Fitting an antibody to cytosolic phospholipase A2 zeta

This site on cytosolic phospholipase A2 zeta from Folsomia candida poses a mixed chemical problem. Its strands expose greasy and aromatic side chains, bordered by arginines and a few acids, so a binder must cover the nonpolar surface without stranding the charges. All structures and binding effects described here come from computer prediction, not from experiment.

The target sequence: MHGKLFMCLLLGVTLLDKRAESQGDQTEVIISLFATDLNGCDALSACDAFVKILCSTASYDWRNCGQTREMTDDNFPVWPERFTFQYTQSERMRWRFDVIDKDVLFDDPIGSVSVVVEEFLNATEVQSTVRYDLNGRGSFFVHRRRL

The starting antibody Fv: VH: QVQLQESGPGLVKPSETLSLTCTVSGGSVRSKLYSNGWIRQPPGKGLEWIGSIDFFGDTDYNPSLKSRVTISVDTSKNQFSLKMNSMTAADTAVYYCARLRLIPNEKRPNRVSLAFHYWGQGTLVTVSS VL: QSALTQPPSVSGAPGQRVAISCTGSSANIGYGYDVHWYQQLPRTAPKLLIYGDSKRPSGVPDRFSGSQSGTSASLVITGLQPEDEADYFCQSYDFSLDSLVFGTGTKVTVL

This is the structural model for those sequences.
């Protein structure tokens, strides 16, 4: 059985019930990140990639929601960090993942992925990993962890 | 080159628990882009996926067997294991361990597939009184 | 009622061409999930032969080829040799069963 079911309280018909329902209907989402076939970094070496995570909801615009460490000289990075989010459908949460090659002078973008979290949760009810293309510069994967 | 070797009993009594171990050599039991899995084949019959555990430690099981199956990894011994409860005569089969490679799906770009890249030799498990 | 159906057997003389079908549905091959193929020589473990519909792992001869169309896939062996006598299985994913699925298997006999 994948994922947690939303619990809908019978008290959700009032303004106070809507606030209590929002607090009580959270789904915990834990993700891990990896990529394959990164390219276009240095001509003689592999990428030194890290990921910035931005998120937005109905309550706030894009803000920093996490960052991985850099995976040095690795075009197939598996980032060890886990990222935990509390999700409710009314928040309409979105993620943006910026995959970046670390450089001494300038960090160079590899690619960016935008995710509607509700769509990700629906896609991961069956298979827990979703693939996103980095416009030919590799594949980026978001893996929904199970507890 | 990665090699896989099953070990465990060849005979199990009805209602008992099967316990099999797969020892990985020539590589780590935890390897990026690989899951560790179990497949069975009744004599003269086809192949059935039992379940797998990915490199993050998350498990996925054939729904028809899920209530009876546990797969785990022991990184200190470079092994992964299968436990299957409540064995019956219908569970008599050759049991294979395997390494499953994650393959990006070009036709469904948001999906992945898994291919059984490395296989153990198999071990016959007979369920008999 | 298998998710992936194959003919039970096919045969050919040395040097001939044989084809093995793998018939699926809209819940597996027809949805767009990849097809992988395995060769199982007598009394041995299966070996990955074709992955991603048509790609060959290193060491697999080019007389083995795979293709996919609609809800079905096909494995073709050209220049059939005695060592090709084996069982062949297709494999995919079925979203309605929430499971990896293998085909029913095909025994190839070399005459």
């Amino acid at each position: 059985m994948h994922g947690k079911l939303f619990m809908c309280l019978l008290l959700g018909v009032t303004l106070l019930d809507k606030r209590a329902e929002s607090q009580g209907d959270q789904t915990e989402v834990i993700i891990s990140l990896f990529a394959t076939d990164l390219n276009g970094c240095d001509a003689l070496s592999a990428c030194d990639a890290f990921v910035k995570i931005l998120c937005s909801t109905a309550s706030y615009d894009w803000r920093n929601c996490g960052q991985t460490r850099e995976m040095t000289d690795d075009n197939f990075p598996v980032w060890p960090e886990r990222f935990t989010f509390q999700y409710t459908q009314s928040e309409r949460m979105r993620w943006r993942f910026d995959v970046i090659d670390k450089d001494v002078l300038f960090d160079d973008p590899i690619g960016s992925v935008s995710v509607v979290v509700e769509e990700f949760l629906n896609a991961t009810e069956v298979q827990s990993t979703v693939r996103y293309d980095l416009n030919g510069r590799g594949s980026f994967f978001v893996h929904r962890r199970r507890l | 080159q990665v090699q896989l070797q099953e070990s465990g009993p060849g005979l199990v009594k009805p209602s008992e628990t099967l316990s099999l171990t797969c020892t990985v050599s020539g590589g780590s039991v935890r390897s990026k882009l690989y899951s560790n899995g179990w497949i069975r084949q009744p004599p003269g019959k086809g192949l059935e996926w039992i379940g797998s555990i990915d490199f993050f430690g998350d498990t996925d099981y054939n729904p028809s067997l899920k209530s009876r199956v546990t797969i785990s990894v022991d990184t200190s011994k470079n092994q992964f294991s299968l436990k299957m409860n409540s064995m019956t005569a219908a569970d008599t089969a050759v049991y294979y361990c395997a390494r499953l490679r994650l393959i990006p799906n070009e036709k469904r770009p948001n999906r992945v597939s898994l291919a059984f890249h490395y296989w153990g030799q198999g071990t016959l498990v007979t369920v008999s009184s | 009622q298998s998710a992936l159906t194959q003919p039970p057997s096919v045969s050919g003389a040395p040097g001939q061409r044989v084809a093995i079908s793998c018939t699926g549905s809209s819940a597996n091959i027809g949805y767009g999930y990849d097809v992988h193929w395995y060769q199982q020589l007598p009394r041995t473990a299966p070996k990955l032969l074709i992955y991603g519909d048509s790609k060959r792992p290193s060491g697999v001869p080019d007389r083995f080829s795979g293709s996919q169309s609609g809800t079905s896939a096909s494995l073709v062996i050209t220049g059939l040799q005695p060592e090709d006598e084996a069982d062949y299985f297709c494999q995919s994913y079925d979203f309605s069963l929430d499971s990896l699925v293998f085909g029913t298997g095909t025994k190839v006999t070399v005459l």

Numbering is sequential along each chain. Binder residues are marked heavy or light, and all others belong to the target. Each mutant is built on and compared with the reference, the best design so far, initially the starting antibody.

Would heavy D54N+P109L be a gain or a loss for binding? Prediction: a loss. Both positions keep their hydrogen bonds, heavy Asn54 to His143 and the heavy Leu109 backbone to Arg131. However, neighboring heavy Asn110 and Arg111 lose theirs to Arg131 and Ala123, while heavy Asp60 gains a salt bridge to Arg146. Removing proline may unsettle CDR-H3, but the lost acid could also matter.

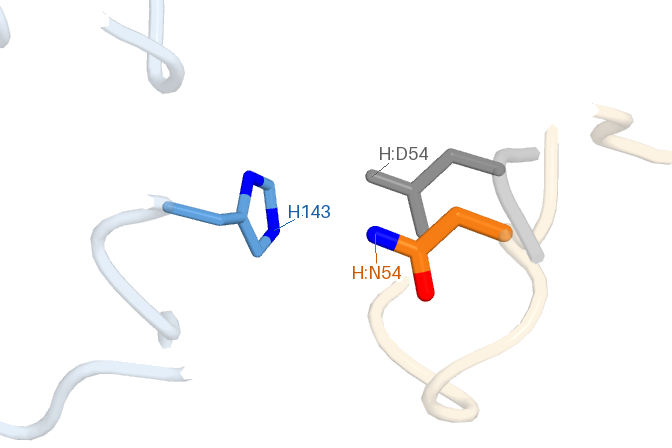
Heavy D54N beside His143, with the old side chain gray, the new one orange and target residues blue. Throughout, dashed lines are the polar contacts of just the one model drawn; a bond that most other predictions lack is treated as absent in the text.

Can heavy L33T+F56L out-bind the reference? Prediction: no, it falls far short. Heavy Leu33 in CDR-H1 normally rests on Phe34 and Thr36, and heavy Phe56 in CDR-H2 lies against Ser32, Phe34, Val78, His143 and Arg145. With both shrunk, the model cannot place the antibody reliably, perhaps because too much nonpolar contact is gone.

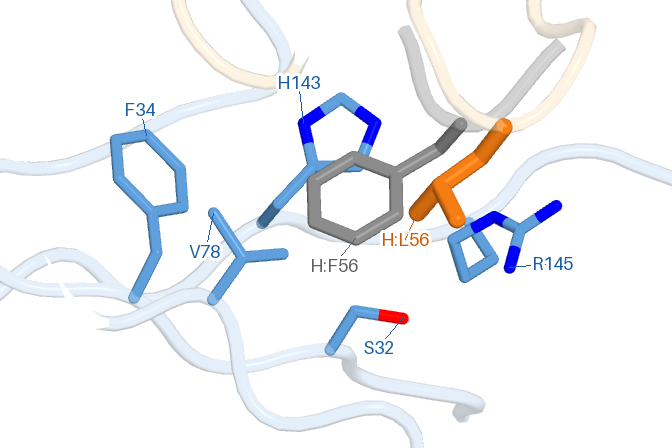
Heavy F56L, overlaid on the earlier pose, with Ser32, Phe34, Val78, His143 and Arg145.

After heavy N110H, how well does the antibody bind? Prediction: probably about as well as before. Histidine preserves the hydrogen bonds to the Arg131 backbone and adds contact with Val130 and Tyr132. Heavy Asp60 pairs with Arg146, but heavy Arg111 releases Ala123. The extra contacts bring no net benefit.

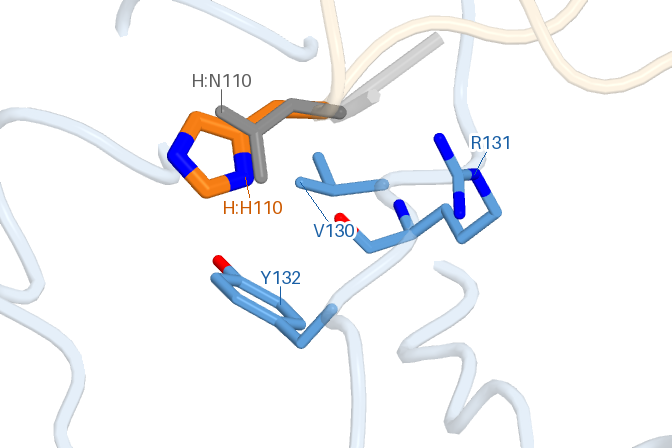
Heavy N110H with Val130, Arg131 and Tyr132.

Is heavy N110K + light F95A a gain or a loss? Prediction: a large gain. Heavy Lys110 keeps the backbone-to-backbone bond with Arg131, gives up asparagine's other bond and leans on Val130 and Tyr132. In CDR-L3, light Ala95 reaches Val126, whereas the phenylalanine had no stable contact. Salt bridges form from heavy Asp58 to Arg82 and from light Asp98 to Arg146, and heavy Phe56 trades Arg145 for Arg82. A smaller light side chain may allow closer seating, but neither substitution can be credited alone. This mutant becomes the reference.

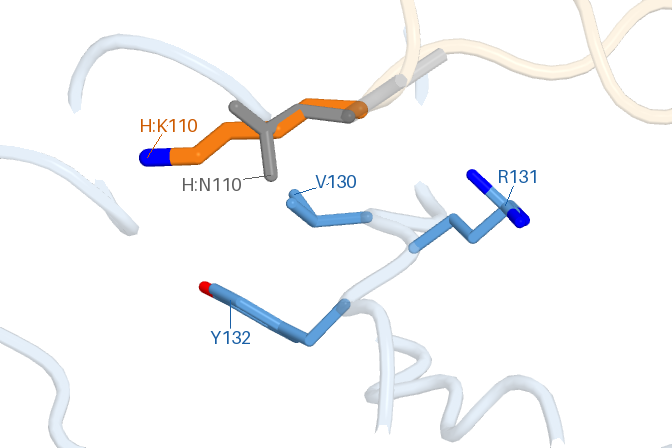
Heavy N110K with Val130, Arg131 and Tyr132.

Can heavy D58Y+K110W outdo this reference? Prediction: no, it falls well short. No dependable binding arrangement emerges. Tyrosine cannot reproduce the salt bridges from heavy Asp58 to Arg82 and Arg145, and tryptophan may be too bulky beside Val130 and Tyr132. Either could be responsible.

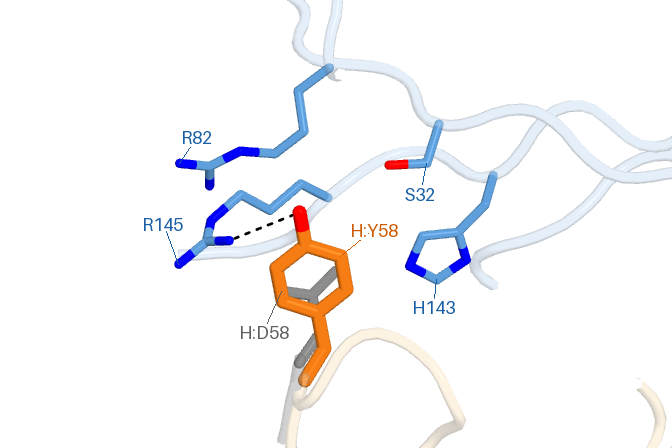
Heavy D58Y with Ser32, Arg82, His143 and Arg145.

With heavy F56T+D60Q, how does binding fare? Prediction: probably far less well than before. Of the surface that heavy Phe56 covers, threonine touches only Ser32. Heavy Gln60 lies against Arg146 without the salt bridge that aspartate makes in the reference. Heavy Asp58 also turns to Arg146 and loses both of its salt bridges. Nonpolar cover and charge pairing suffer together.

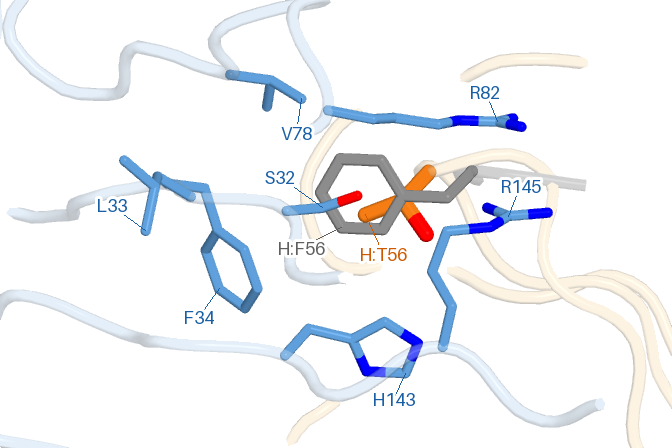
Heavy F56T with Ser32, Phe34, Val78, His143 and nearby target residues.

Would heavy K32R be a gain or a loss? Prediction: a large loss. Like lysine, arginine at this CDR-H1 position pairs with Asp74, bonds to the Phe76 backbone and rests on Phe76 and Val78. The contacts do not explain the drop, a reminder that equal charge does not make residues interchangeable.

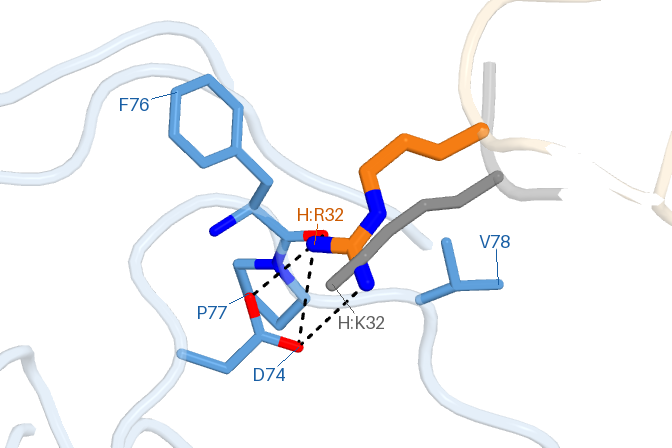
Heavy K32R with Asp74, Phe76, Pro77 and Val78.

Can heavy F56E beat the reference? Prediction: no, it falls far behind. This single substitution leaves the antibody's placement uncertain. Glutamate puts a charge where a ring lay on Phe34 and Val78, and the nearby arginines apparently cannot compensate. Together with the leucine and threonine mutants, this suggests a need for a broad nonpolar side chain.

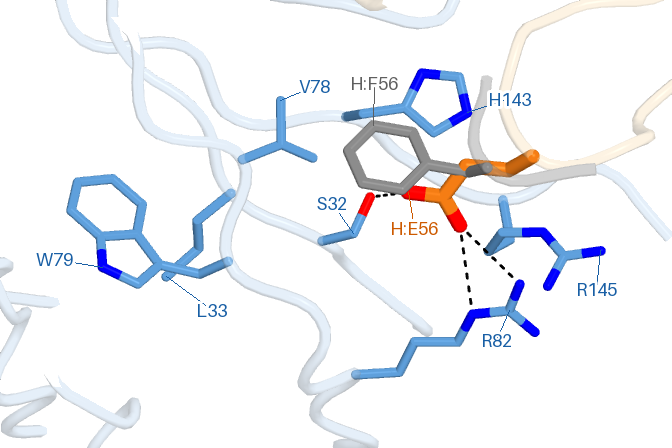
Heavy F56E with Ser32, Val78, Arg82, His143, Arg145 and nearby target residues.

After heavy D58N+S113A, how well does it bind? Prediction: probably much less well. Heavy Asn58 abandons Arg82, His143 and Arg145 for Ser128 and Arg146. Heavy Ala113 loses the serine's faint contact with Gln127, and heavy Lys110 slips off Tyr132. Since asparagine is nearly the size of aspartate, the missing charge is a plausible cause, though it is not tested alone.

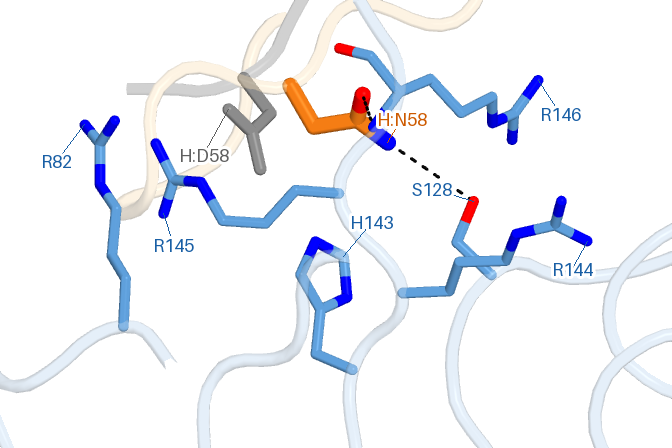
Heavy D58N with Arg82, Ser128, His143, Arg145 and Arg146 among the target residues.

Is heavy L102I + light Y33F a gain or a loss? Prediction: neither one. Isoleucine, branched closer to the backbone, keeps this CDR-H3 position on Phe34 but no longer reaches Phe141. In CDR-L1, light Phe33 settles on Val126, which the tyrosine only grazed. The two changes may be minor or may cancel.

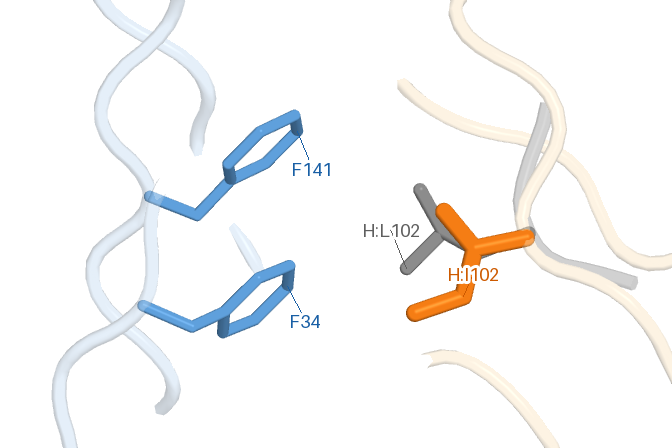
Heavy L102I with Phe34 and Phe141.

Can heavy L102I+P109G out-bind the reference? Prediction: no, it trails badly. Heavy Ile102 again misses Phe141, while heavy Gly109 retains the backbone bond to Arg131. Heavy Phe56 returns to Arg145 and heavy Leu33 gains Phe76, but the Arg82 contacts and the bond from light Tyr93 to Val126 disappear. Because the previous mutant tolerates isoleucine, suspicion falls on glycine loosening a loop that proline stiffens, although the light substitution there could mask a cost.

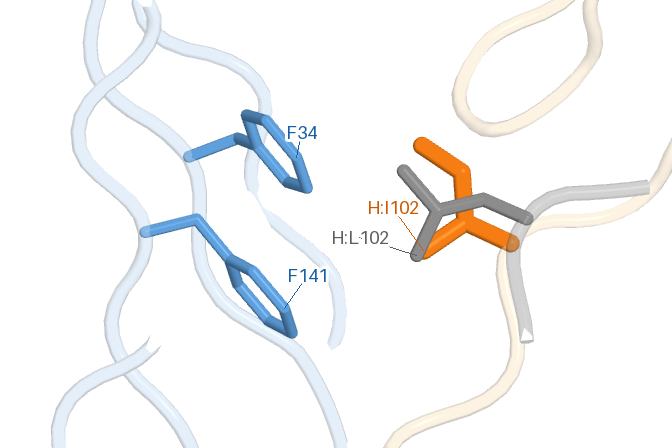
Heavy L102I in this mutant, with Phe34 and Phe141.

After heavy K110E, how well does the antibody bind? Prediction: probably far less well. The backbone bond to Arg131 survives, but glutamate loses lysine's contact with Val130 and Tyr132. Histidine made that contact without improving on asparagine, so the reversed charge may matter too.

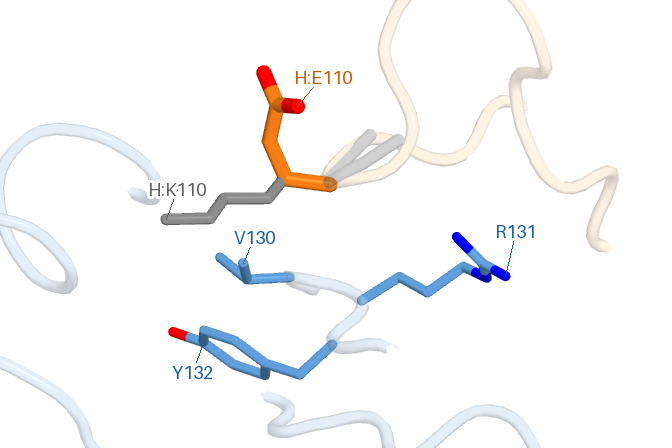
Heavy K110E with Val130, Arg131 and Tyr132.

Would heavy D60Y be a gain or a loss? Prediction: a gain. This CDR-H2 position exchanges its salt bridge to Arg146 for a ring lying against Arg146 and Ser128, plus a hydrogen bond to Ser128. Heavy Phe56 and Asp58 leave Arg82, gaining bonds to Arg145 and the Arg146 backbone respectively. An exposed ion pair competes with water, so broad aromatic contact may be worth more here. This mutant becomes the reference.

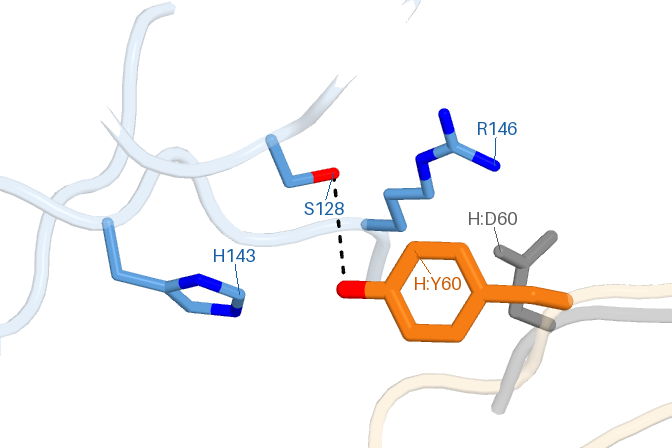
Heavy D60Y with Ser128, His143 and Arg146.

Can heavy N36W + light D98K out-bind the reference? Prediction: yes, it can. Light Asp98 by now only brushes Val126, whereas lysine lies along Glu125 and bonds to its backbone, replacing an acid near an acidic residue. Neither side chain at heavy position 36 holds a steady target contact, so any effect there is presumably indirect. Heavy Leu33, Phe55 and Thr59 gain contacts with Phe76, Phe34 and Arg146 respectively, while a few others lapse, including the hydrogen bond to Ser128. Both substitutions are kept, their separate effects unknown.

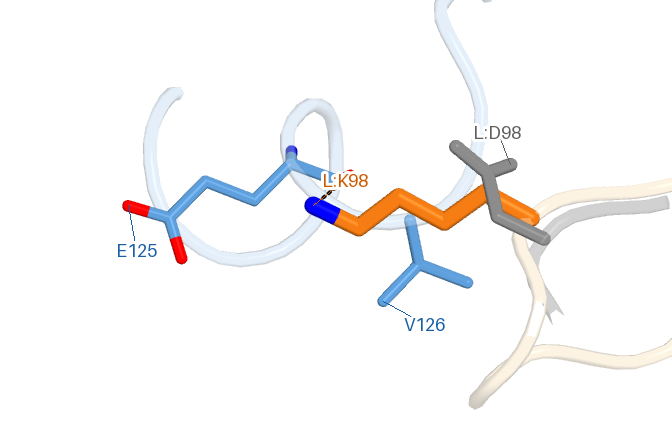
Light D98K with Glu125 and Val126.

This last mutant is the best overall, carrying heavy N36W+D60Y+N110K and light F95A+D98K. Its interface is modelled with confidence, and it is predicted to bind far better than the starting antibody.

Its sequence: VH: QVQLQESGPGLVKPSETLSLTCTVSGGSVRSKLYSWGWIRQPPGKGLEWIGSIDFFGDTYYNPSLKSRVTISVDTSKNQFSLKMNSMTAADTAVYYCARLRLIPNEKRPKRVSLAFHYWGQGTLVTVSS VL: QSALTQPPSVSGAPGQRVAISCTGSSANIGYGYDVHWYQQLPRTAPKLLIYGDSKRPSGVPDRFSGSQSGTSASLVITGLQPEDEADYFCQSYDASLKSLVFGTGTKVTVL

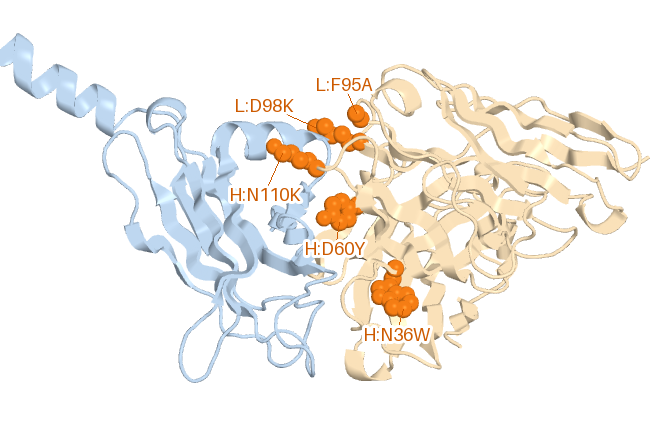
The final complex, with the target pale blue, the binder pale orange and side chains changed from the start as orange spheres.

For this target, the predictions favor a nonpolar core on Phe34, Val78 and Phe141, supplied by heavy Leu33, Phe55, Phe56, Leu102 and Val112. Around it they favor heavy Lys32 at Asp74, heavy Asp54 and Asp58 toward His143 and Arg145, and aromatic heavy Tyr60 against Arg146. Heavy Pro109 and Lys110 hold the Arg131 strand through backbone bonds, while light Tyr93, a small residue at light 95 and light Lys98 accompany the best fit around Glu125 and Val126. The predictions argue most directly against arginine at heavy 32 and glutamate at heavy 56 or 110. With less certainty, since these changes come in pairs, they also discourage shrinking heavy Phe56, neutralizing heavy Asp58 and replacing heavy Pro109.